Nanobody design against a tail assembly chaperone protein

Target, a tail assembly chaperone protein or one domain of it: MREAKTITLQDGERKFTFSIKPMSALKAERWLIRAAFALGGGLSSLTKDADATEIVKALSSVDYDKVAPLWDELLSCCEIVQGGATIPVDADTLDGKIDYPTTVFLLKAAAVQANFGFFGKGGFSHFLSTMRGVLTS

Starting nanobody, numbered sequentially along its chain: QVQLVESGGGLVQAGGSLRLSCAASGSGFIPESAGWYRQAPGKQRELVATISFGGITNYADSVKGRFTISRDNAKNTVYLQMNSLKPEDTAVYYCRHTGIFEDDGPSYWGQGTQVTVSS

A model of the two together, with the target as the first chain:
Amino acid sequence: MREAKTITLQDGERKFTFSIKPMSALKAERWLIRAAFALGGGLSSLTKDADATEIVKALSSVDYDKVAPLWDELLSCCEIVQGGATIPVDADTLDGKIDYPTTVFLLKAAAVQANFGFFGKGGFSHFLSTMRGVLTS
Amino acid sequence: QVQLVESGGGLVQAGGSLRLSCAASGSGFIPESAGWYRQAPGKQRELVATISFGGITNYADSVKGRFTISRDNAKNTVYLQMNSLKPEDTAVYYCRHTGIFEDDGPSYWGQGTQVTVSS
């Protein structure tokens, strides 16, 4: 089982530490397939060397209703670490605790990297393109 | 591909200030961890300051209170403000970019910029 990763993000004058546990292999594979279909033609706009932040930008350019479940699942990998306890990340905790939307964007990028960084730089975008090609042919 | 270009080095008297810049060229900025390292002749390259993907800064003890690292995402540029410079700050200064997590892939290095502090 892949181990959780932690990251501290600045949110204005406050700091939040997140623990991000990668999805299981099956959930991750299904997530990747669904992301490839949600991106559709948008996959052609990703460079060969696309990284986690470029993936988040691409998915954010698709119709929100298509990608909202993908974001919900990705963010559910995250918990806020606070004094030895953890608080699940969801829309309510983000709205209640996080002041800046750029912090949410960075958390999404960190979650993508934690889940799919094992592909290496550019491997994630290549995998998505290959998956879409196979599934649509 | 990210290419890093340092600038702002030069000769300055002790007590003076310099501001180093590290611009990422060729593409739009992708926020990653960045840092400044320095190497004096005959010495190992040493860490000076870092700014994480999440915006958290860290400094070597020898520069705390005198140096400030910052980032301007709109300009794809990382800065090192160096105040109260001392002759021992003389070195080639390199910027470095790394991934979102510390154990992510290879890092990128700039070509270096010379800083010389005369007594």
């Amino acid at each position: 089982m892949r181990e959780a990763k932690t990251i501290t993000l600045q949110d204005g004058e406050r700091k939040f530490t997140f623990s991000i546990k990668p999805m299981s292999a099956l959930k991750a594979e299904r997530w990747l397939i669904r992301a490839a279909f949600a991106l559709g033609g948008g996959l052609s706009s990703l460079t060969k060397d696309a990284d986690a932040t470029e993936i988040v930008k691409a998915l954010s350019s698709v119709d929100y209703d298509k990608v909202a479940p993908l974001w919900d699942e990705l963010l559910s990998c995250c918990e806020i670490v606070q004094g030895g306890a953890t608080i699940p990340v969801d829309a309510d905790t983000l709205d209640g605790k996080i002041d800046y939307p750029t912090t949410v964007f960075l958390l999404k990028a960190a979650a993508v990297q934690a889940n799919f960084g094992f592909f290496g730089k550019g491997g994630f975008s290549h995998f998505l393109s290959t998956m879409r090609g196979v599934l649509t042919s | 591909q990210v290419q890093l270009v340092e600038s702002g080095g030069g000769l300055v008297q002790a007590g003076g200030s310099l501001r180093l810049s590290c611009a990422a060229s060729g593409s739009g900025f992708i926020p990653e961890s960045a840092g400044w390292y320095r190497q004096a002749p005959g010495k190992q390259r040493e860490l000076v300051a870092t700014i994480s993907f999440g915006g958290i800064t860290n400094y070597a003890d020898s520069v705390k209170g005198r140096f400030t690292i910052s980032r301007d995402n709109a300009k794809n540029t990382v800065y090192l403000q160096m105040n109260s410079l001392k002759p021992e700050d003389t070195a080639v200064y390199y910027c470095r970019h790394t991934g979102i997590f510390e154990d992510d892939g290879p890092s990128y290095w700039g070509q270096g910029t010379q800083v010389t502090v005369s007594s």

Every structure and every effect on binding described here is a computational prediction, and none has been measured.

1. G54Y, in the binder's CDR2, is far inferior to the starting design by the score. In that design, the initial reference, G54 forms a backbone-to-backbone hydrogen bond with Q10 on a target strand. With tyrosine, the nanobody cannot be placed reliably. Such a bond brings two main chains close together, so a large ring probably lacks room, or the loop needs a shape that only glycine adopts easily.

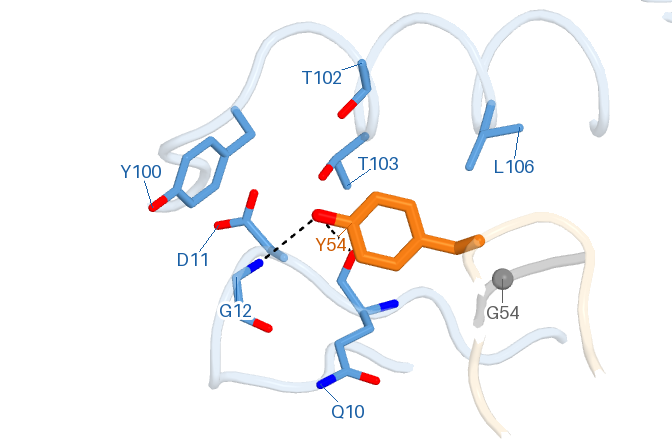
G54Y near target Q10, D11 and L106, with the old side chain in gray, the new one in orange and target residues in blue. Only one of the repeated predictions is pictured each time, with dashes for its possible hydrogen bonds; the description keeps to bonds found in a majority of the models.

2. F29L/D104H also falls far below the reference by the score. Binder F29, in CDR1, only grazes target K57, while binder D104, in CDR3, lies against target Q113 and hydrogen-bonds to it. The variant has no dependable pose. Losing the aspartate's interaction could be responsible, but so could losing a phenylalanine that may support CDR1 from within.

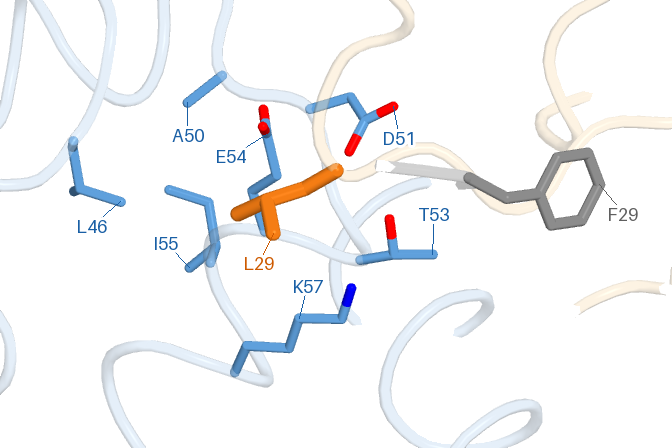
F29L near target D51, T53 and K57, with the variant overlaid on the earlier pose.

3. With I56D in CDR2, the design is inferior by the score. Binder I56 rests on target T8, Q10 and K15, and the aspartate variant's position on the target is uncertain. A nearby lysine might seem to invite an acid, but this spot appears to prefer a nonpolar side chain lying across the carbon-rich parts of those residues.

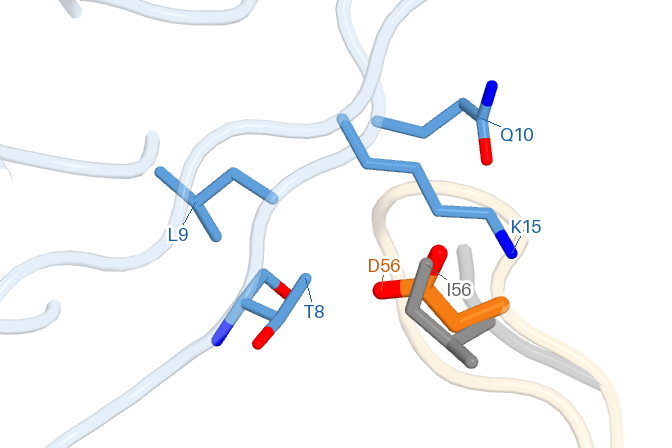
I56D beside target T8, L9, Q10 and K15, with the variant overlaid on the earlier pose.

4. G54N/F101Y is far inferior by the score. Besides changing the glycine that pairs with target Q10, it adds a hydroxyl to binder F101, a CDR3 ring nestled among target K5, I7, A110, Q113 and A114. No trustworthy pose emerges. A hydroxyl may be hard to accommodate in that largely nonpolar setting, though the glycine substitution could account for the result alone.

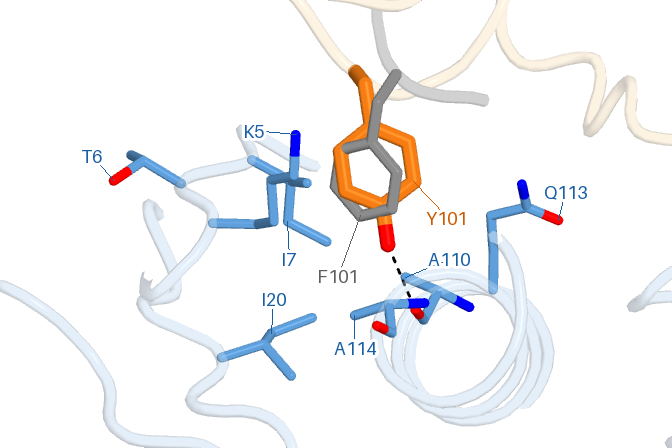
F101Y among target K5, I7, A110, Q113 and A114.

5. D103N, in CDR3, gives a variant that is far inferior by the score. Binder D103 forms a salt bridge with target K5, and with asparagine the binding mode is no longer well defined. The two side chains are nearly the same size, which suggests that the negative charge is what matters.

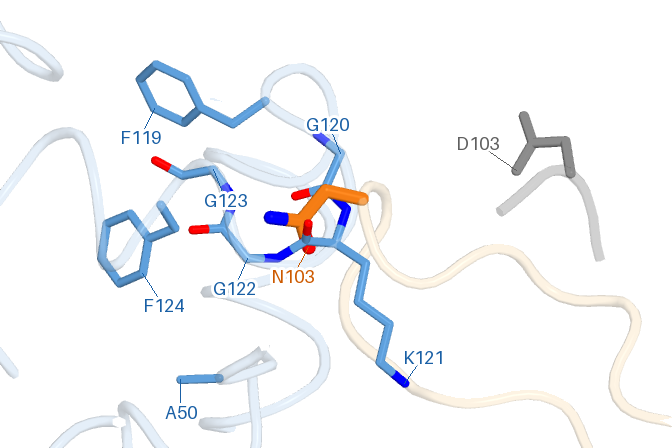
D103N near target F119, K121 and F124, with the variant overlaid on the earlier pose.

6. The CDR2 pair S52T/F53L is far inferior by the score. Binder S52 only brushes target T8, whereas binder F53 sits against target I7, T53 and L106. The variant finds no reliable placement. Shrinking the well-packed ring is the likelier cause, but this pair cannot separate it from the threonine's added methyl group.

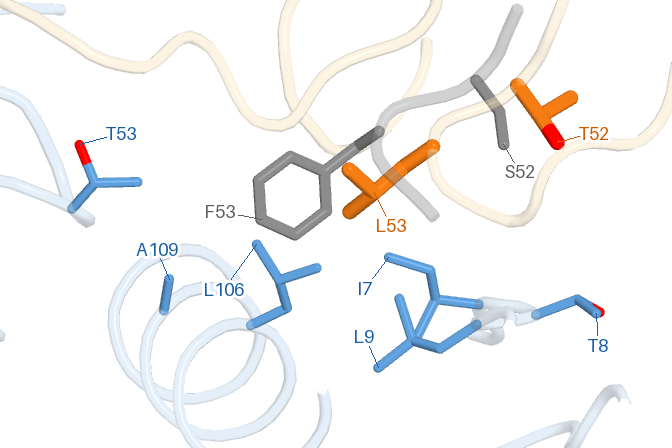
S52T/F53L near target I7, T8, T53 and L106.

7. P31L, in CDR1, is superior by the score and becomes the reference. Binder P31 lies against target T53, yet the leucine makes no consistent target contact, so the contacts do not explain the gain. Removing proline's backbone constraint may let the loop settle differently.

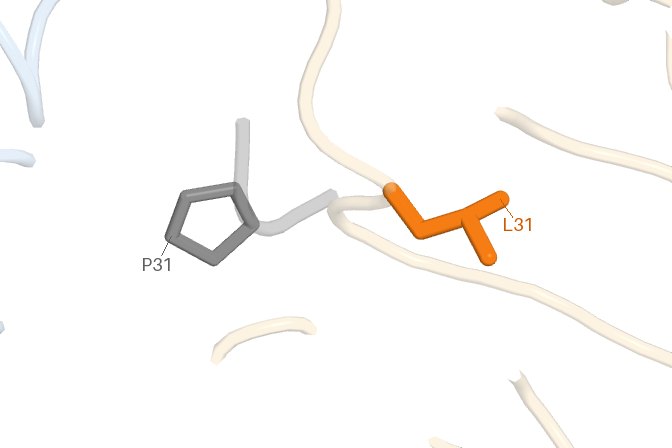
P31L, with the earlier binder overlaid on the new pose and no target residue close enough to draw.

8. G54S is inferior to the new reference by the score. The serine touches target L9 and still hydrogen-bonds to the backbone of target Q10. Even a small side chain that adds a contact does not match glycine, which again points to tight spacing or a special backbone shape.

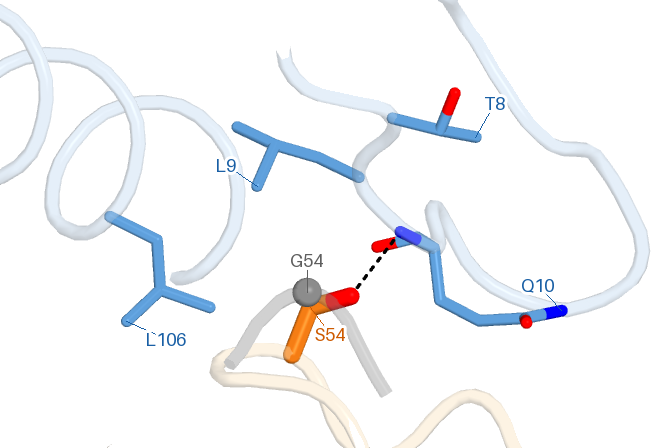
G54S beside target T8, L9, Q10 and L106.

9. By the score, S52T/D103N is inferior. Binder position 52 loses its faint contact with target T8, and position 103 its salt bridge with target K5. The nanobody shifts, bringing its L31 against target D51, A52 and A109. It also gives up the bond from its G54 to target Q10, and its E32 leaves both a salt bridge with target K121 and the like charge of target D51. The result fits variant 5, although the threonine may contribute.

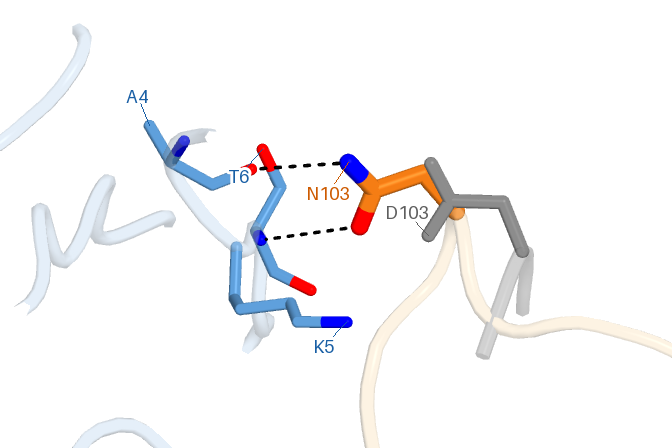
D103N near target A4, K5 and T6, with the earlier binder overlaid on the new pose.

10. G28E/D104S proves far inferior by the score. Binder G28, in CDR1, skims target D49 and D51, while the glutamate has no lasting contact. Binder D104, which in this reference bridges to target K5 as well as bonding to Q113, becomes a serine that only grazes K5. In the shifted pose, binder L31 reaches target D51, A52 and Q113, but binder F53 leaves target A109 and binder E32 leaves target D51 and K121. Adding an acid near two aspartates and removing one near a lysine could each be costly.

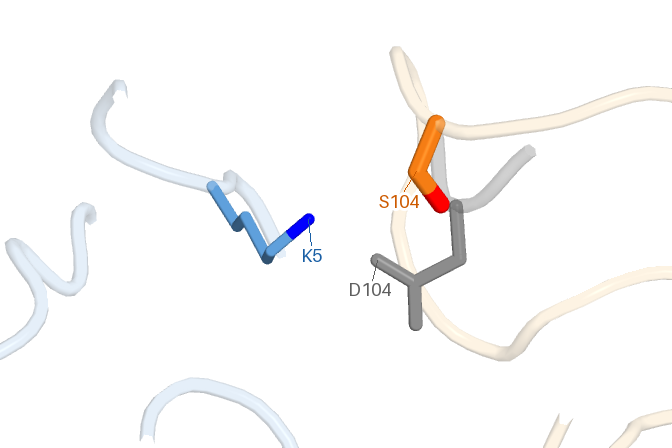
D104S near target K5, with the earlier binder overlaid on the new pose.

11. F53I is far inferior by the score. In this reference, binder F53 rests on the target's helical L106 and A109, and with isoleucine the pose becomes uncertain. Being hydrophobic is apparently not enough, perhaps because a shorter, branched side chain cannot cover the same surface.

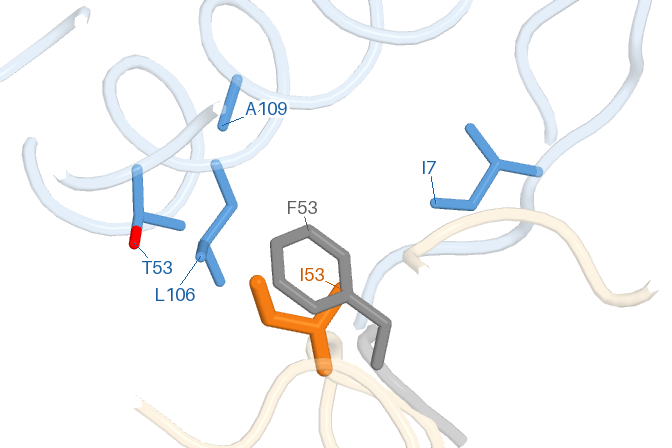
F53I near target I7, T53, L106 and A109.

12. F53L is likewise far inferior by the score. The ring's contacts with target L106 and A109 again give way to an unreliable pose. Leucine branches farther from the backbone than isoleucine, so the shared result suggests a need for the ring's size or flat face. This substitution could also be enough to explain variant 6.

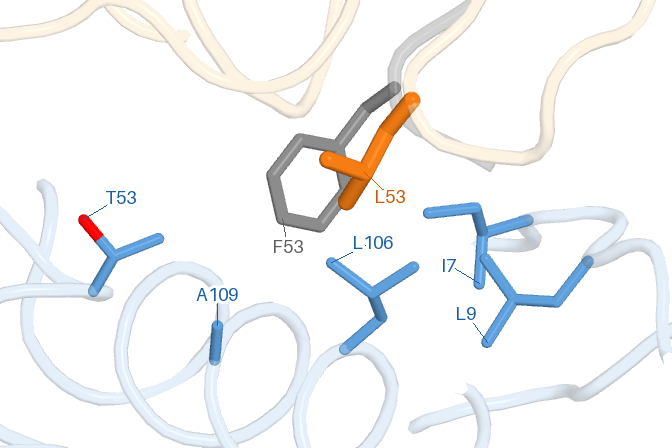
F53L near target I7, L9, L106 and A109.

13. I30A, in CDR1, is about level with the reference by the score and is not carried forward. Binder I30 touches target D51 and the alanine does not, while binder F53 trades target A109 for I7. A nonpolar side chain against an aspartate seems to contribute little.

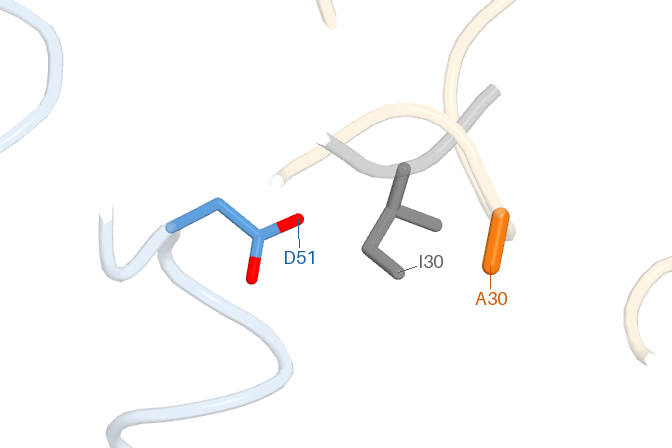
I30A near target D51.

14. The CDR1 pair I30L/E32T is superior by the score, and both substitutions join P31L in the reference. The pose shifts, and binder position 30 moves from target D51 to a light touch on F105 and L106. Threonine 32 has no regular contact, giving up the salt bridge with target K121 but also the likely repulsion from target D51. Binder L31 now meets target A52 and A109, and binder F53 exchanges target A109 for I7. CDR1 may sit better against the helices, but neither substitution can be credited alone, and L31 gains similar contacts in variants 9 and 10 without an overall benefit.

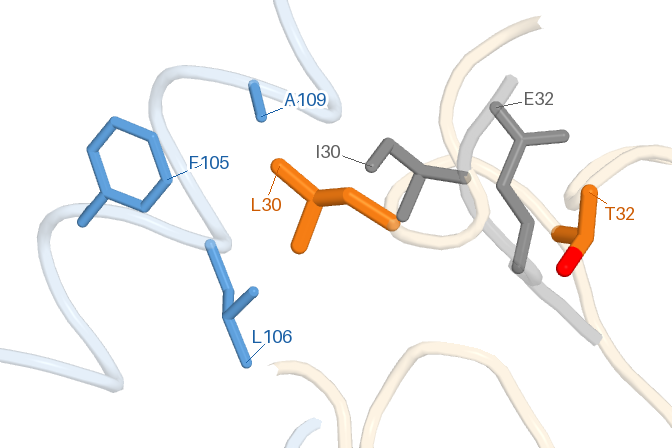
I30L/E32T near target F105, L106 and A109, with the earlier binder overlaid on the new pose.

15. With F101D, the design is far inferior by the score. Binder F101 is wedged among target K5, A110, Q113 and A114, and the aspartate variant has no well-defined pose. Pairing with the lysine might be possible, but it probably cannot repay the loss of the ring and the cost of placing a charge against two alanines.

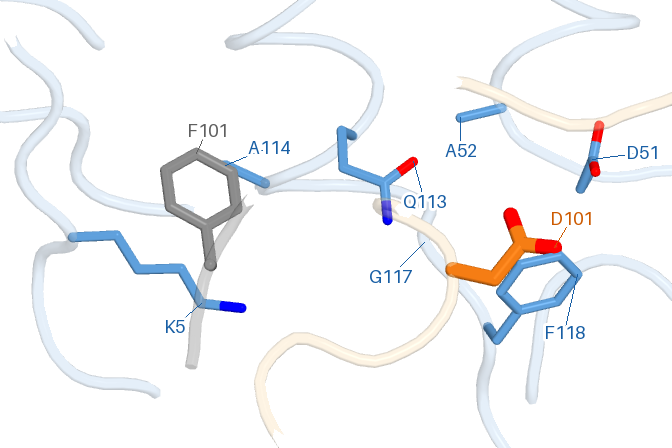
F101D near target K5, Q113 and A114, with the variant overlaid on the earlier pose.

16. A34N, in CDR1, is superior by the score and is kept. Neither alanine nor asparagine contacts the target consistently, and the one contact gained is between binder F101 and target T6. The effect may be indirect, through support of the neighboring loops, but the contacts do not establish this.

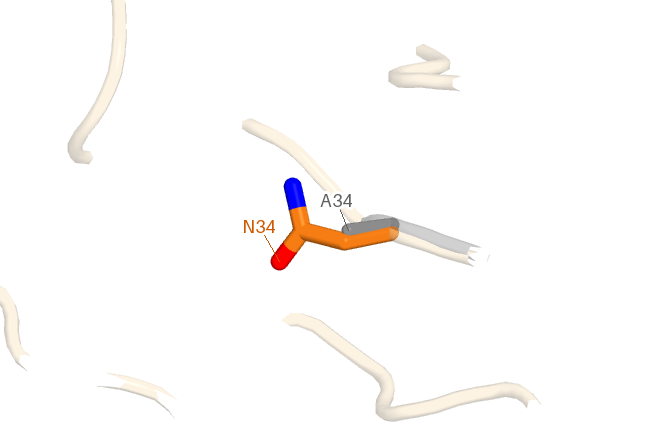
A34N, with no target residue close enough to draw.

The best design overall carries I30L/P31L/E32T/A34N, all in CDR1. It is far superior to the start by the score, and its interface is predicted with confidence.

Final sequence: QVQLVESGGGLVQAGGSLRLSCAASGSGFLLTSNGWYRQAPGKQRELVATISFGGITNYADSVKGRFTISRDNAKNTVYLQMNSLKPEDTAVYYCRHTGIFEDDGPSYWGQGTQVTVSS

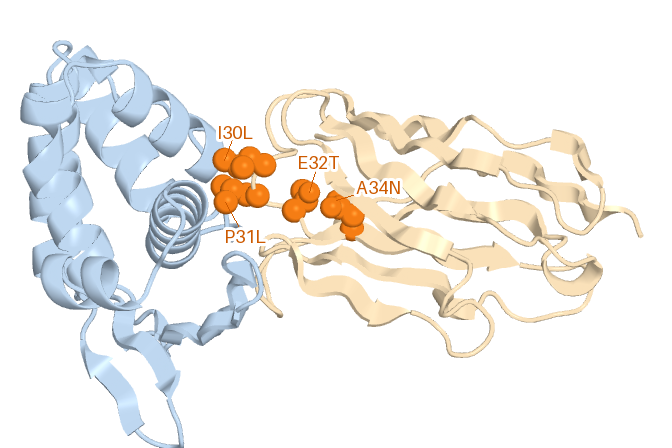
The final complex, with the target in pale blue, the binder in pale orange and side chains that differ from the start as orange spheres.

The predictions favor a binder that spans the target's strands and the adjacent helices with two phenylalanines. Binder F53 covers target I7, L9, L106 and A110, and binder F101 covers target K5, T6, I7, I20, A110, Q113 and A114. Binder I100, which is never varied, adds nonpolar contact with target I7, A110 and Q113. Along the strands, the predicted preferences are glycine at binder position 54 for the backbone bond to target Q10, isoleucine at 56 over target T8, Q10 and K15, and aspartate at 103 to pair with target K5. Binder D104, bonded to target Q113, also looks worth keeping, though it is only changed in pairs.

CDR1 is where the predictions reward change: leucine at binder position 31, which ends up against target A52, T53, A109 and Q113, together with L30, T32 and N34, whose roles are less clear. The predictions argue against smaller aliphatic side chains at binder position 53, a side chain at 54, aspartate at 56 or 101 despite the nearby lysines, and loss of the charge at 103.